# A nanobody against an LCCL domain-containing protein

Let us begin with a tryptophan. It sits in a loop of our target, just ahead of a proline, and carries the largest ring system an amino acid has to offer. The target is an LCCL domain-containing protein from Spirochaetia, possibly a single domain of it, and the binder is a nanobody of 120 residues.

Here is the target: MRIKWILPILSVVALAACGPKPIDVQCTDSVQKIKTMTEGKNEFAVKCPAGCGQGSIWGTDIYTTDSSICKAALHAGVIKQDGGKVSVELLPGQDSYEGSERNGVTTSSWPSYGSSFKVK

And here is the starting nanobody: QVQLQESGGGLVQAGGSLRLSCAASGSITSKYSFGWYRQAPGKEREQVAGIASSGRTAYADSVKGRFTISRDNDTVYLQMNSLKPEDTAVYYCAAYDSSKRGTWGGQIYWGQGTQVTVSS

Predicted complex (target, then binder):
């Protein structure tokens, strides 16, 4: 007489409900460029490749949504040159954005823009 | 419901100057902000210069001291001096309503672009 064991497989297979999968981005991709991938969410994660530092970026801590996400993450200190996961939070636009140099990244000032983001 | 028409592009030798114009028409108000963008073949479109509805300006680092954005009513100008071959691109005028402050901002209106070619 043999007893069949049924393994509990529930905890390993339910990955789709565990949280949002980060959006794979290129080093220069902006929030504006990936808009359709965000499904209209105001918070989402991206995965930055290693070696990012390219692209245009405006602001400090709060950036224009046409700024490169991964370069902003380097500037803010959220990632290093090895890349990684970046959480993006959308914010309202501002009447000015001040550039700065942080973590080896220089950003530019911009006079006004309709939407913003920060990284964490 | 905003229409933008660029003009003033062309072929110029390195060290030369060009003045781009952007005539805006339609539902333009004093609350609109404008920008000049450019796109070289195989590259992302990048911000070059911006002018907020308040008159505040900002420039990309690559053009500071060489380019000047200005506005006269519904016409926006980009004076480009000391041109270099790397300034070769299609230049686009953009406009948006600065009174709209959302996480995705308001409608961005684009012109059709004007070609600038700087030969050595």
């Amino acid at each position: 007489m043999r007893i069949k064991w049924i393994l509990p497989i529930l905890s390993v297979v339910a990955l789709a409900a565990c949280g949002p999968k980060p959006i794979d981005v290129q080093c220069t991709d902006s929030v504006q460029k990936i808009k359709t991938m965000t499904e209209g969410k105001n918070e989402f994660a991206v995965k930055c490749p290693a070696g990012c530092g390219q692209g245009s970026i405006w602001g400090t801590d709060i950036y224009t949504t046409d700024s490169s996400i991964c370069k902003a993450a380097l500037h803010a200190g959220v990632i290093k040159q090895d890349g990684g996961k970046v959480s993006v939070e959308l914010l309202p636009g501002q009447d000015s954005y001040e550039g700065s140099e942080r973590n080896g990244v220089t950003t530019s000032s911009w006079p006004s823009y309709g939407s913003s983001f920060k990284v964490k | 419901q905003v229409q933008l028409q660029e003009s003033g592009g062309g072929l110029v030798q390195a060290g030369g100057s060009l003045r781009l114009s952007c005539a805006a028409s339609g539902s333009i108000t004093s609350k609109y902000s404008f920008g000049w963008y450019r796109q070289a073949p195989g590259k992302e479109r990048e911000q070059v210069a911006g002018i907020a509805s308040s008159g505040r300006t900002a420039y990309a680092d690559s053009v500071k001291g060489r380019f000047t954005i200005s506005r006269d009513n519904d016409t926006v100008y980009l004076q480009m001096n000391s041109l270099k071959p790397e300034d070769t691109a299609v230049y686009y005028c953009a406009a948006y309503d600065s009174s709209k402050r959302g996480t995705w901002g308001g409608q961005i209106y684009w012109g059709q672009g004007t070609q600038v070619t700087v030969s050595s």

Every structure and outcome we discuss is computed from a model of the interface rather than measured. Residues are numbered sequentially along each chain, without an antibody numbering scheme. Each mutant is built on the best design so far and compared with it. At first that means the starting nanobody, which has no reliable placement on the target.

## The CDR3 loop

We start in the binder's CDR3 with I108F, whose predicted effect on binding is neutral. A branched aliphatic side chain becomes an aromatic ring, but neither version settles convincingly on the target, so we have no trustworthy contacts to compare. We keep the starting design.

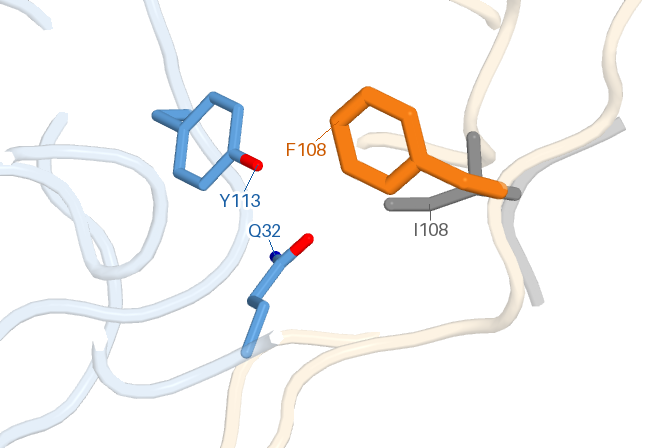
I108F with target residues Q32 and Y113, the old side chain in gray, the new one in orange and the target's residues in blue. Throughout, dashed lines are the polar contacts of just the one model drawn; some don't hold up in repeat predictions, and the text doesn't count them.

The likely effect of R101P, also in CDR3, is that binding gets weaker. Proline removes a positive charge and restricts the backbone. Either could matter, but with both placements uncertain, the contacts cannot tell us. The arginine stays.

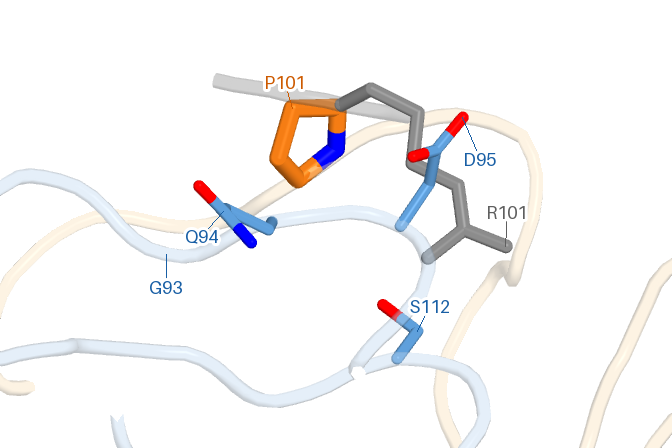
R101P with target G93, Q94, D95 and S112, the old binder laid onto the new pose.

With G102A, one residue along, predicted affinity is retained. The added methyl group comes with a placement we can read, in which the alanine just grazes the target's P92, G93, G114 and S115. Such glancing contact seems to add little, and the change is not carried forward.

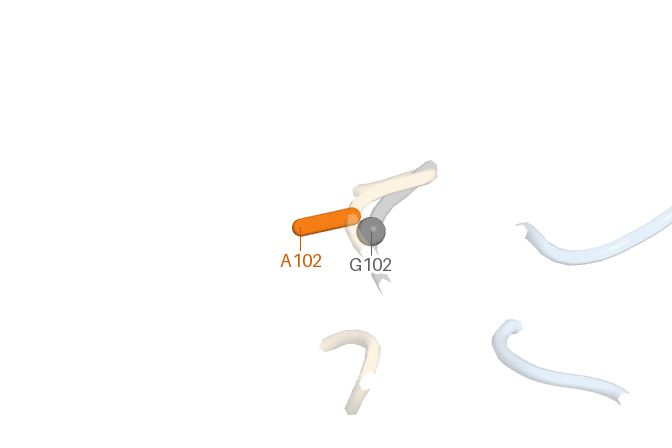
G102A, with no target residue close enough to be drawn.

Now take A52Y+W104D+G105T, whose computed consequence for complex formation is a loss. CDR2 gains a ring, while CDR3 trades a tryptophan for an acid and gives up a flexible glycine. There is no dependable pose before or after, so the loss goes unexplained and we stay with the starting sequence.

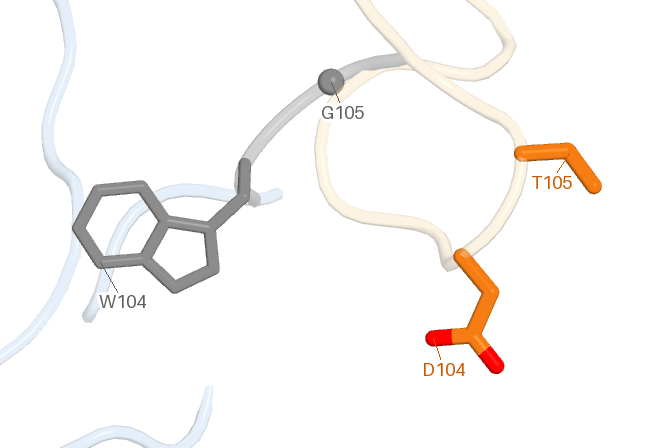
W104D+G105T, the old binder laid onto the new pose, with no target residue near enough to be drawn.

## Facing the target's loops

We move to CDR2 for G50K. Its predicted effect on binding, judged against the best design so far, is a large improvement. The nanobody now has a well-defined pose. Where glycine offers no side chain, lysine lies against the target's W58 and W110, the tryptophan we began with, and forms a salt bridge to the target's D66.

Lysine is a hydrocarbon stalk with a positive tip. It plausibly suits this spot because the stalk can rest on aromatic rings while the tip reaches an acid. We carry G50K forward.

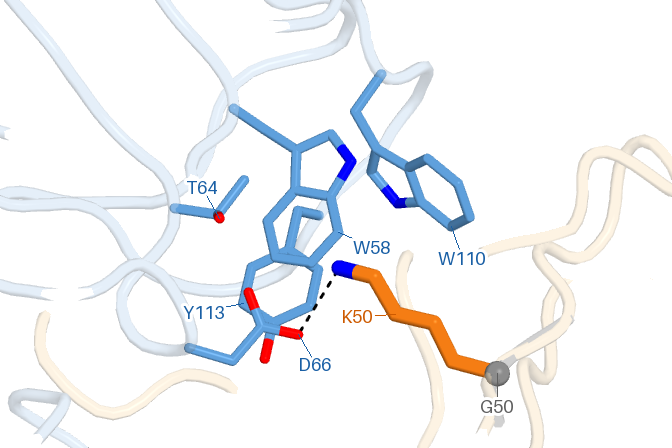
G50K with target W58, T64, D66, W110 and Y113, the old binder laid onto the new pose.

Back in CDR3, the likely effect of R101K is that binding gets much stronger. Arginine here already touches the target's G93, forms a salt bridge with D95 and hydrogen-bonds to S112. Lysine keeps all of that and also packs against the target's Q94 and D95. Next door, the binder's G102 gains a backbone-to-backbone hydrogen bond with the target's G114.

The charge is the same, so we can suspect shape: the slimmer end of lysine may let the loop sit closer. R101K joins G50K in the best design so far.

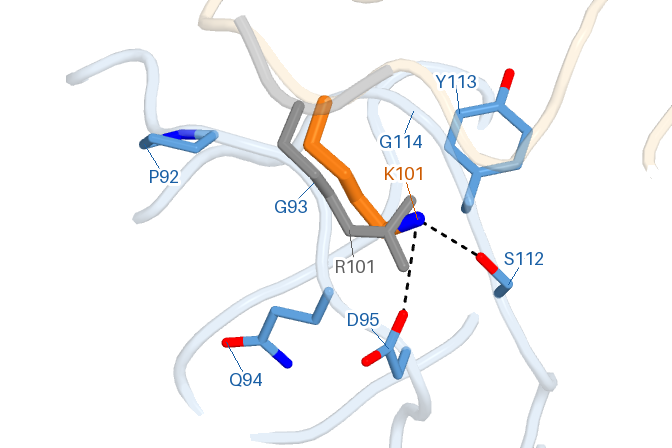
R101K with target P92 through D95 and S112 through G114.

With K50S, predicted affinity is greatly diminished. Serine still touches the target's W110, but it loses W58 and the salt bridge to D66. The whole pose shifts. The binder's framework residues E44 and Q47 pick up the target's T28 and W58, respectively, while binder Y37 loses its hydrogen bond to target Q32, and binder A52 and R56 come away from target W110. This suggests that the lysine helps position the entire nanobody, and we keep it.

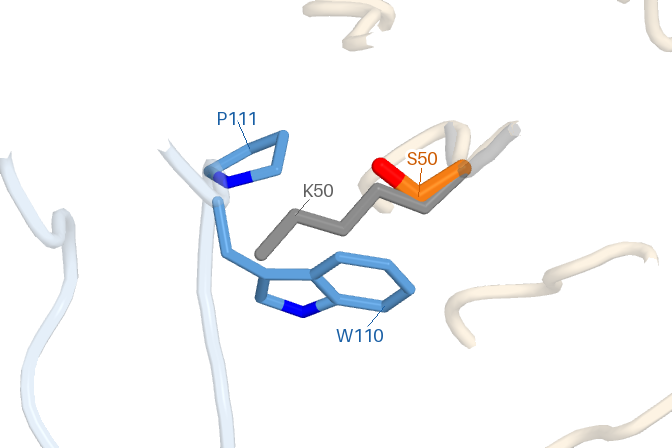
K50S with target W110 and P111, the old binder laid onto the new pose.

For A52W, nearby in CDR2, the modelled consequence is a large loss in binding. Alanine fits against the target's W110 and P111, and tryptophan keeps both while reaching S112 as well. Over in CDR3, however, binder S98 loses its backbone hydrogen bond to that same S112, and binder K101 no longer packs against target D95. The big ring may be crowding a place that CDR3 uses. The alanine stays.

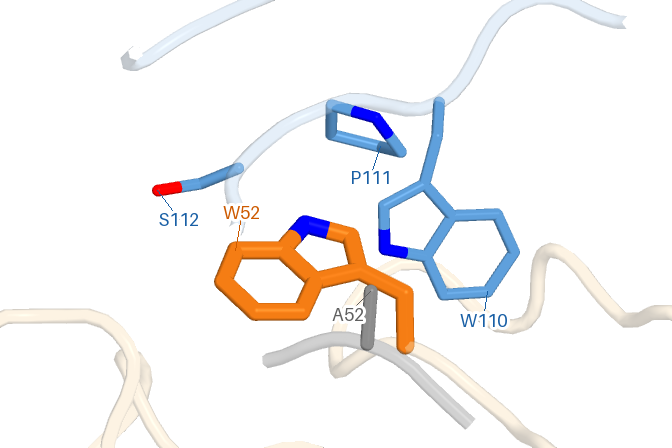
A52W with target W110, P111 and S112.

Next is K50M, and its predicted effect on binding is a large reduction. Methionine is roughly as long and flexible as lysine, but it has no charge. In place of a pose built around the target's W58, W110 and D66, we get no reliable placement at all. A greasy stalk alone is apparently not enough, and the binder keeps K50.

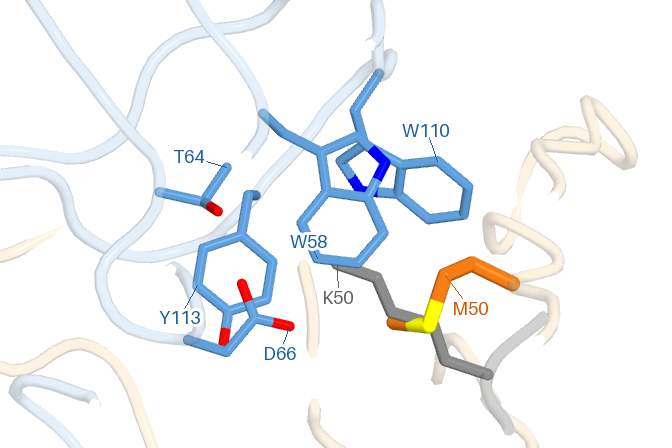
K50M with target W58, T64, D66, W110 and Y113.

## CDR3 along the target's strand and helix

The likely effect of T103S is that binding gets neither stronger nor weaker. Threonine rests on L90 and L91 in a strand of the target. Serine, a methyl group smaller, only brushes those leucines and the target's N42, P92 and S115. The methyl's packing seems to be worth little, and the best design so far is unchanged.

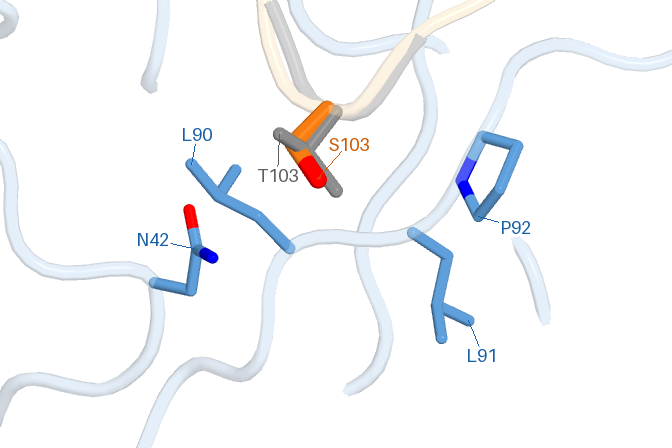
T103S with target N42, L90, L91 and P92.

With K101N, expected affinity falls far below that of the best design so far. Asparagine touches the target's G93 and hydrogen-bonds to its backbone, but it gives up the packing on Q94 and D95, the salt bridge and the hydrogen bond to S112. The binder's S98 also loses its backbone bond to target S112. A short, neutral amide seems unable to span what lysine and arginine both can, so we keep K101.

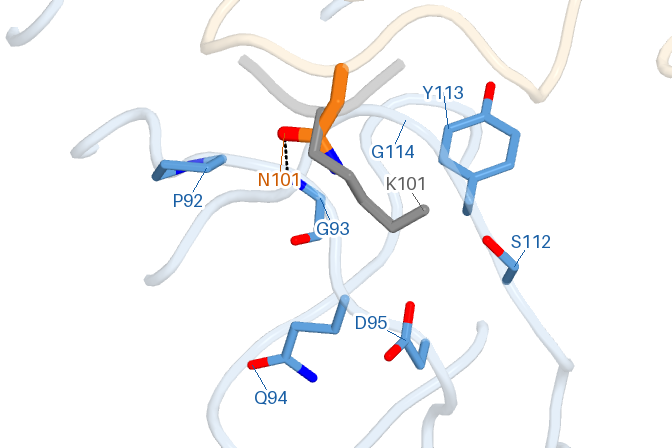
K101N with target P92 through D95 and S112 through G114.

Consider S98T+T103A+W104L, all in CDR3, where the computed consequence for complex formation is a loss. Binder residue 98 leaves the target's S112, giving up its backbone hydrogen bond, and leans on Y113 instead. Alanine at 103 still covers the target's L90 and L91. At 104, tryptophan spreads across the target's V31, K35, T38 and L90, whereas leucine makes only a backbone hydrogen bond to K35.

The bond between binder G102 and target G114 disappears too. Both the lost backbone bonds and the lost ring are plausible causes, and we cannot separate them. None of these changes is kept.

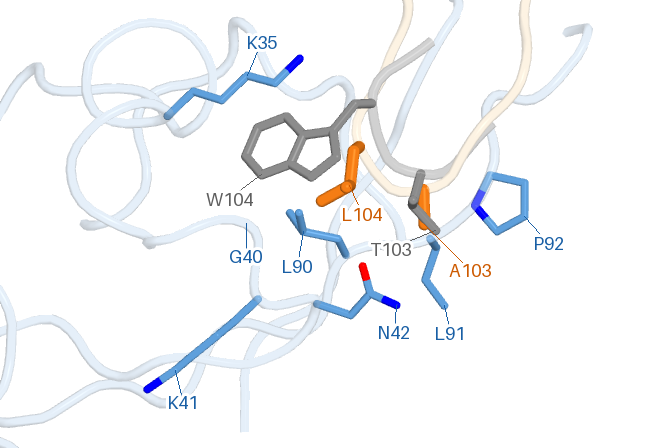
T103A+W104L with target K35, G40 through N42 and L90 through P92.

Now S54N+T103H+W104Y, spanning CDR2 and CDR3: its predicted effect on binding is an improvement. Asparagine at 54 rests on the target's P111, which serine hardly reaches. Histidine at 103 keeps the target's L90 and L91 and adds N42 and P92. Tyrosine at 104 lets go of the target's V31 but lies against K35, G40, K41 and L90, with hydrogen bonds to T38 and the backbone of K41. Meanwhile binder K101 trades its packing on target D95 for G114, keeping the salt bridge.

Rings with polar groups seem well suited to this mixture of leucines and polar atoms, though no single change can claim the gain. All three go forward.

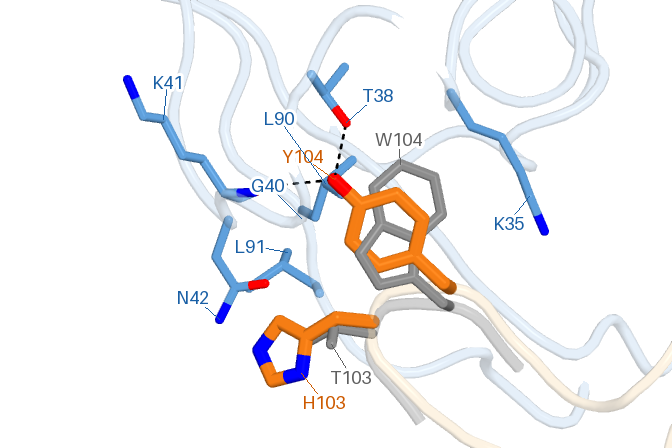
T103H+W104Y with target K35, T38, G40 through N42, L90 and L91.

## Across CDR2 and CDR3

The likely effect of Y59W+Y96R+G102P is that binding gets much weaker. Beforehand, binder Y59 skims target S56, binder Y96 lies against target Y113, and binder G102 pairs its backbone with target G114. Afterward there is no credible pose. Proline lacks a backbone amide hydrogen and could disrupt that pairing, but replacing the ring at 96 with a charge, or enlarging the one at 59, could also contribute. We set this mutant aside.

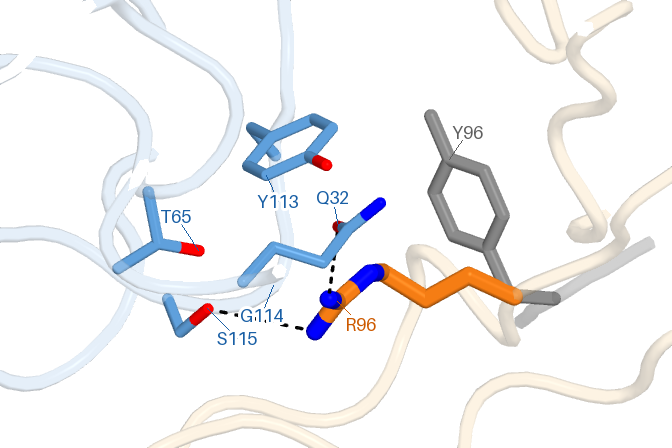
Y96R with target Q32, T65, Y113, G114 and S115.

With K50I, predicted affinity is sharply diminished. Isoleucine is hydrophobic, which might suit the target's W58 and W110, but it is branched, shorter than lysine and has nothing to offer D66. As with methionine, the nanobody can no longer be placed with any certainty, which again points to the charged tip. K50 remains.

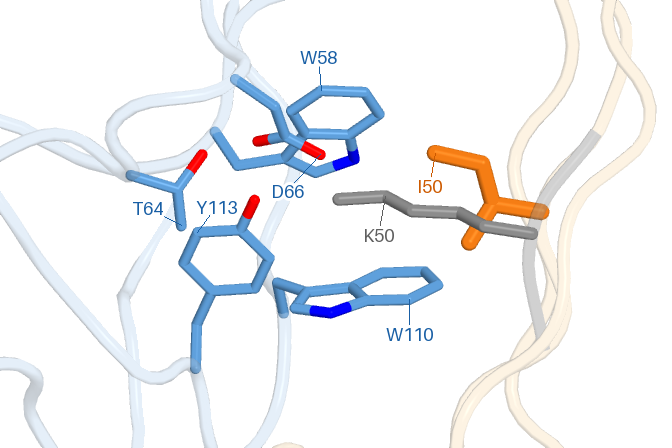
K50I with target W58, T64, D66, W110 and Y113.

For K50Y+K101N+Y104T, the modelled consequence for complex formation is a large loss. This mutant removes the lysines that pair with the target's D66 and D95, along with the ring that lies between its K35 and L90. No dependable pose remains to inspect. K101N is already costly alone in an earlier design, but we cannot divide the blame here, and none of the changes is adopted.

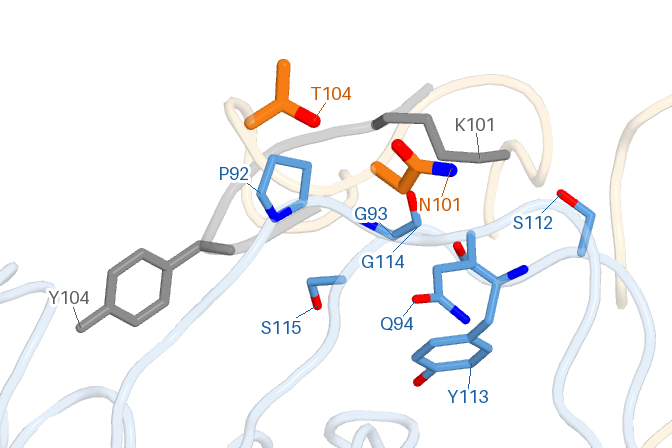
K101N+Y104T with target P92 through Q94 and S112 through S115, the mutant laid onto the earlier design's pose.

Then comes Y104N alone, and its predicted effect on binding is a reduction. Asparagine holds on to the target's K35 through packing and a backbone hydrogen bond, but the tyrosine's contacts with T38, G40, K41 and L90 are gone. Because this is a single change, it tells us about position 104 directly: polarity seems to be a poor substitute for the reach and surface of the ring. We keep the tyrosine.

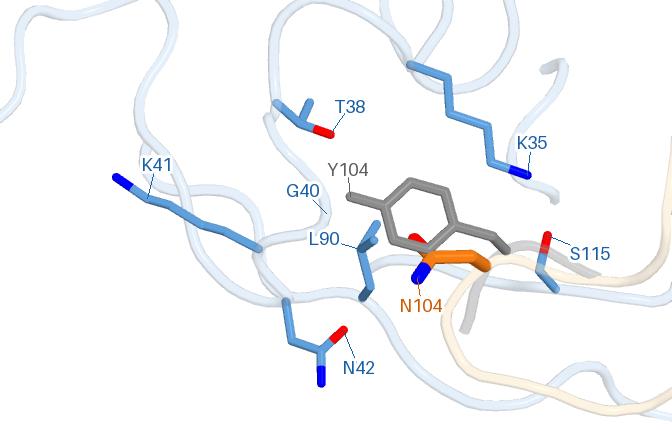
Y104N with target K35, T38, G40 through N42, L90 and S115.

The likely effect of N54H+S98Q+Y104K is that binding gets much weaker. Histidine at 54 has only a faint contact with the target's P111, where asparagine packs. Glutamine at 98 keeps the backbone bond to the target's S112, moves its packing to Y113 and bonds to the backbone of G114. Lysine at 104 touches the target's G40 and hydrogen-bonds to that backbone and to N42, but abandons K35, T38, K41 and L90.

The new hydrogen bonds may fail to repay the lost packing, although any of the changes could be responsible. The best design so far stands.

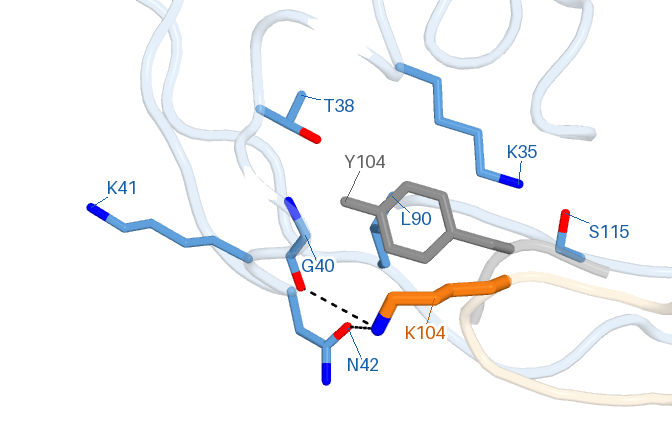
Y104K with target K35, T38, G40 through N42, L90 and S115.

With R56G, in CDR2, predicted affinity is greatly diminished. Arginine lies along the target's W110 and P111 and hydrogen-bonds to the backbone of S109, whereas glycine scarcely meets W110. The arginine has no salt bridge here, so its value probably lies in covering that loop and bonding to it. Glycine may also loosen CDR2. The arginine stays.

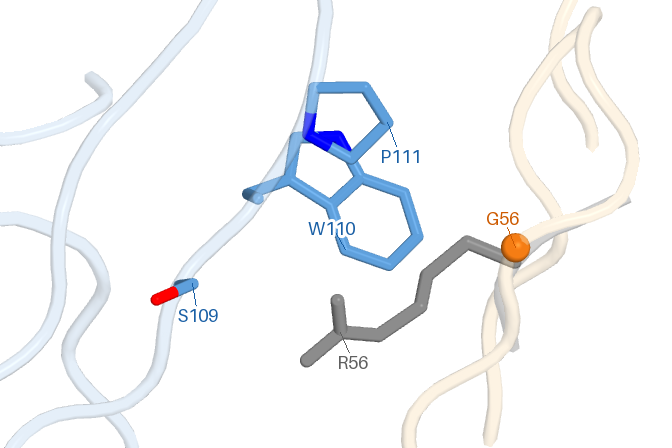
R56G with target S109, W110 and P111.

## The interface as a whole

The best design overall is G50K+S54N+R101K+T103H+W104Y. It is predicted to bind far better than the starting nanobody, and its modelled interface is well defined.

Here is its sequence: QVQLQESGGGLVQAGGSLRLSCAASGSITSKYSFGWYRQAPGKEREQVAKIASNGRTAYADSVKGRFTISRDNDTVYLQMNSLKPEDTAVYYCAAYDSSKKGHYGGQIYWGQGTQVTVSS

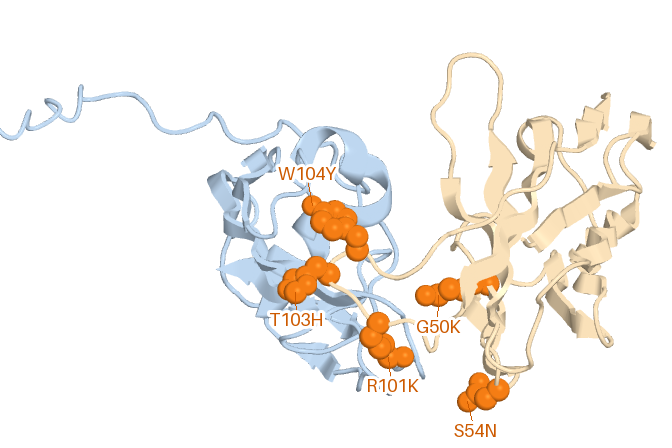
The whole final complex, with the target in pale blue, the binder in pale orange and the side chains that differ from the start as orange spheres.

So what does this target want from a binder? The predictions favor a lysine for each of its aspartates D66 and D95. Binder K50 reaches D66 while lying on the target's W58 and W110, and glycine, serine, methionine and isoleucine all fare far worse there. Binder K101 reaches D95 and does much better than either arginine or asparagine, which suggests that shape matters along with charge.

Around the target's W110 and P111, the predictions favor a small residue at binder position 52 and the long, hydrogen-bonding arginine at 56. Between the target's K35 and L90, they favor an aromatic ring at binder position 104. The best design has tyrosine there, together with H103 and N54, whose separate contributions are unknown.

The modelled interface also draws on backbone hydrogen bonds from binder S98 and G102 to target S112 and G114, and on binder Y96 lying against target Y113. The framework takes part too, with Y37, E44 and Q47 meeting the target's Q32, K33 and D66, respectively, though no mutant tests those positions.

What the predictions advise against is neutralizing either lysine, putting a bulky ring at 52, stripping the side chain from 56 or removing the ring at 104. They also suggest caution with any change that pulls CDR3 away from its backbone hydrogen bonds to the target.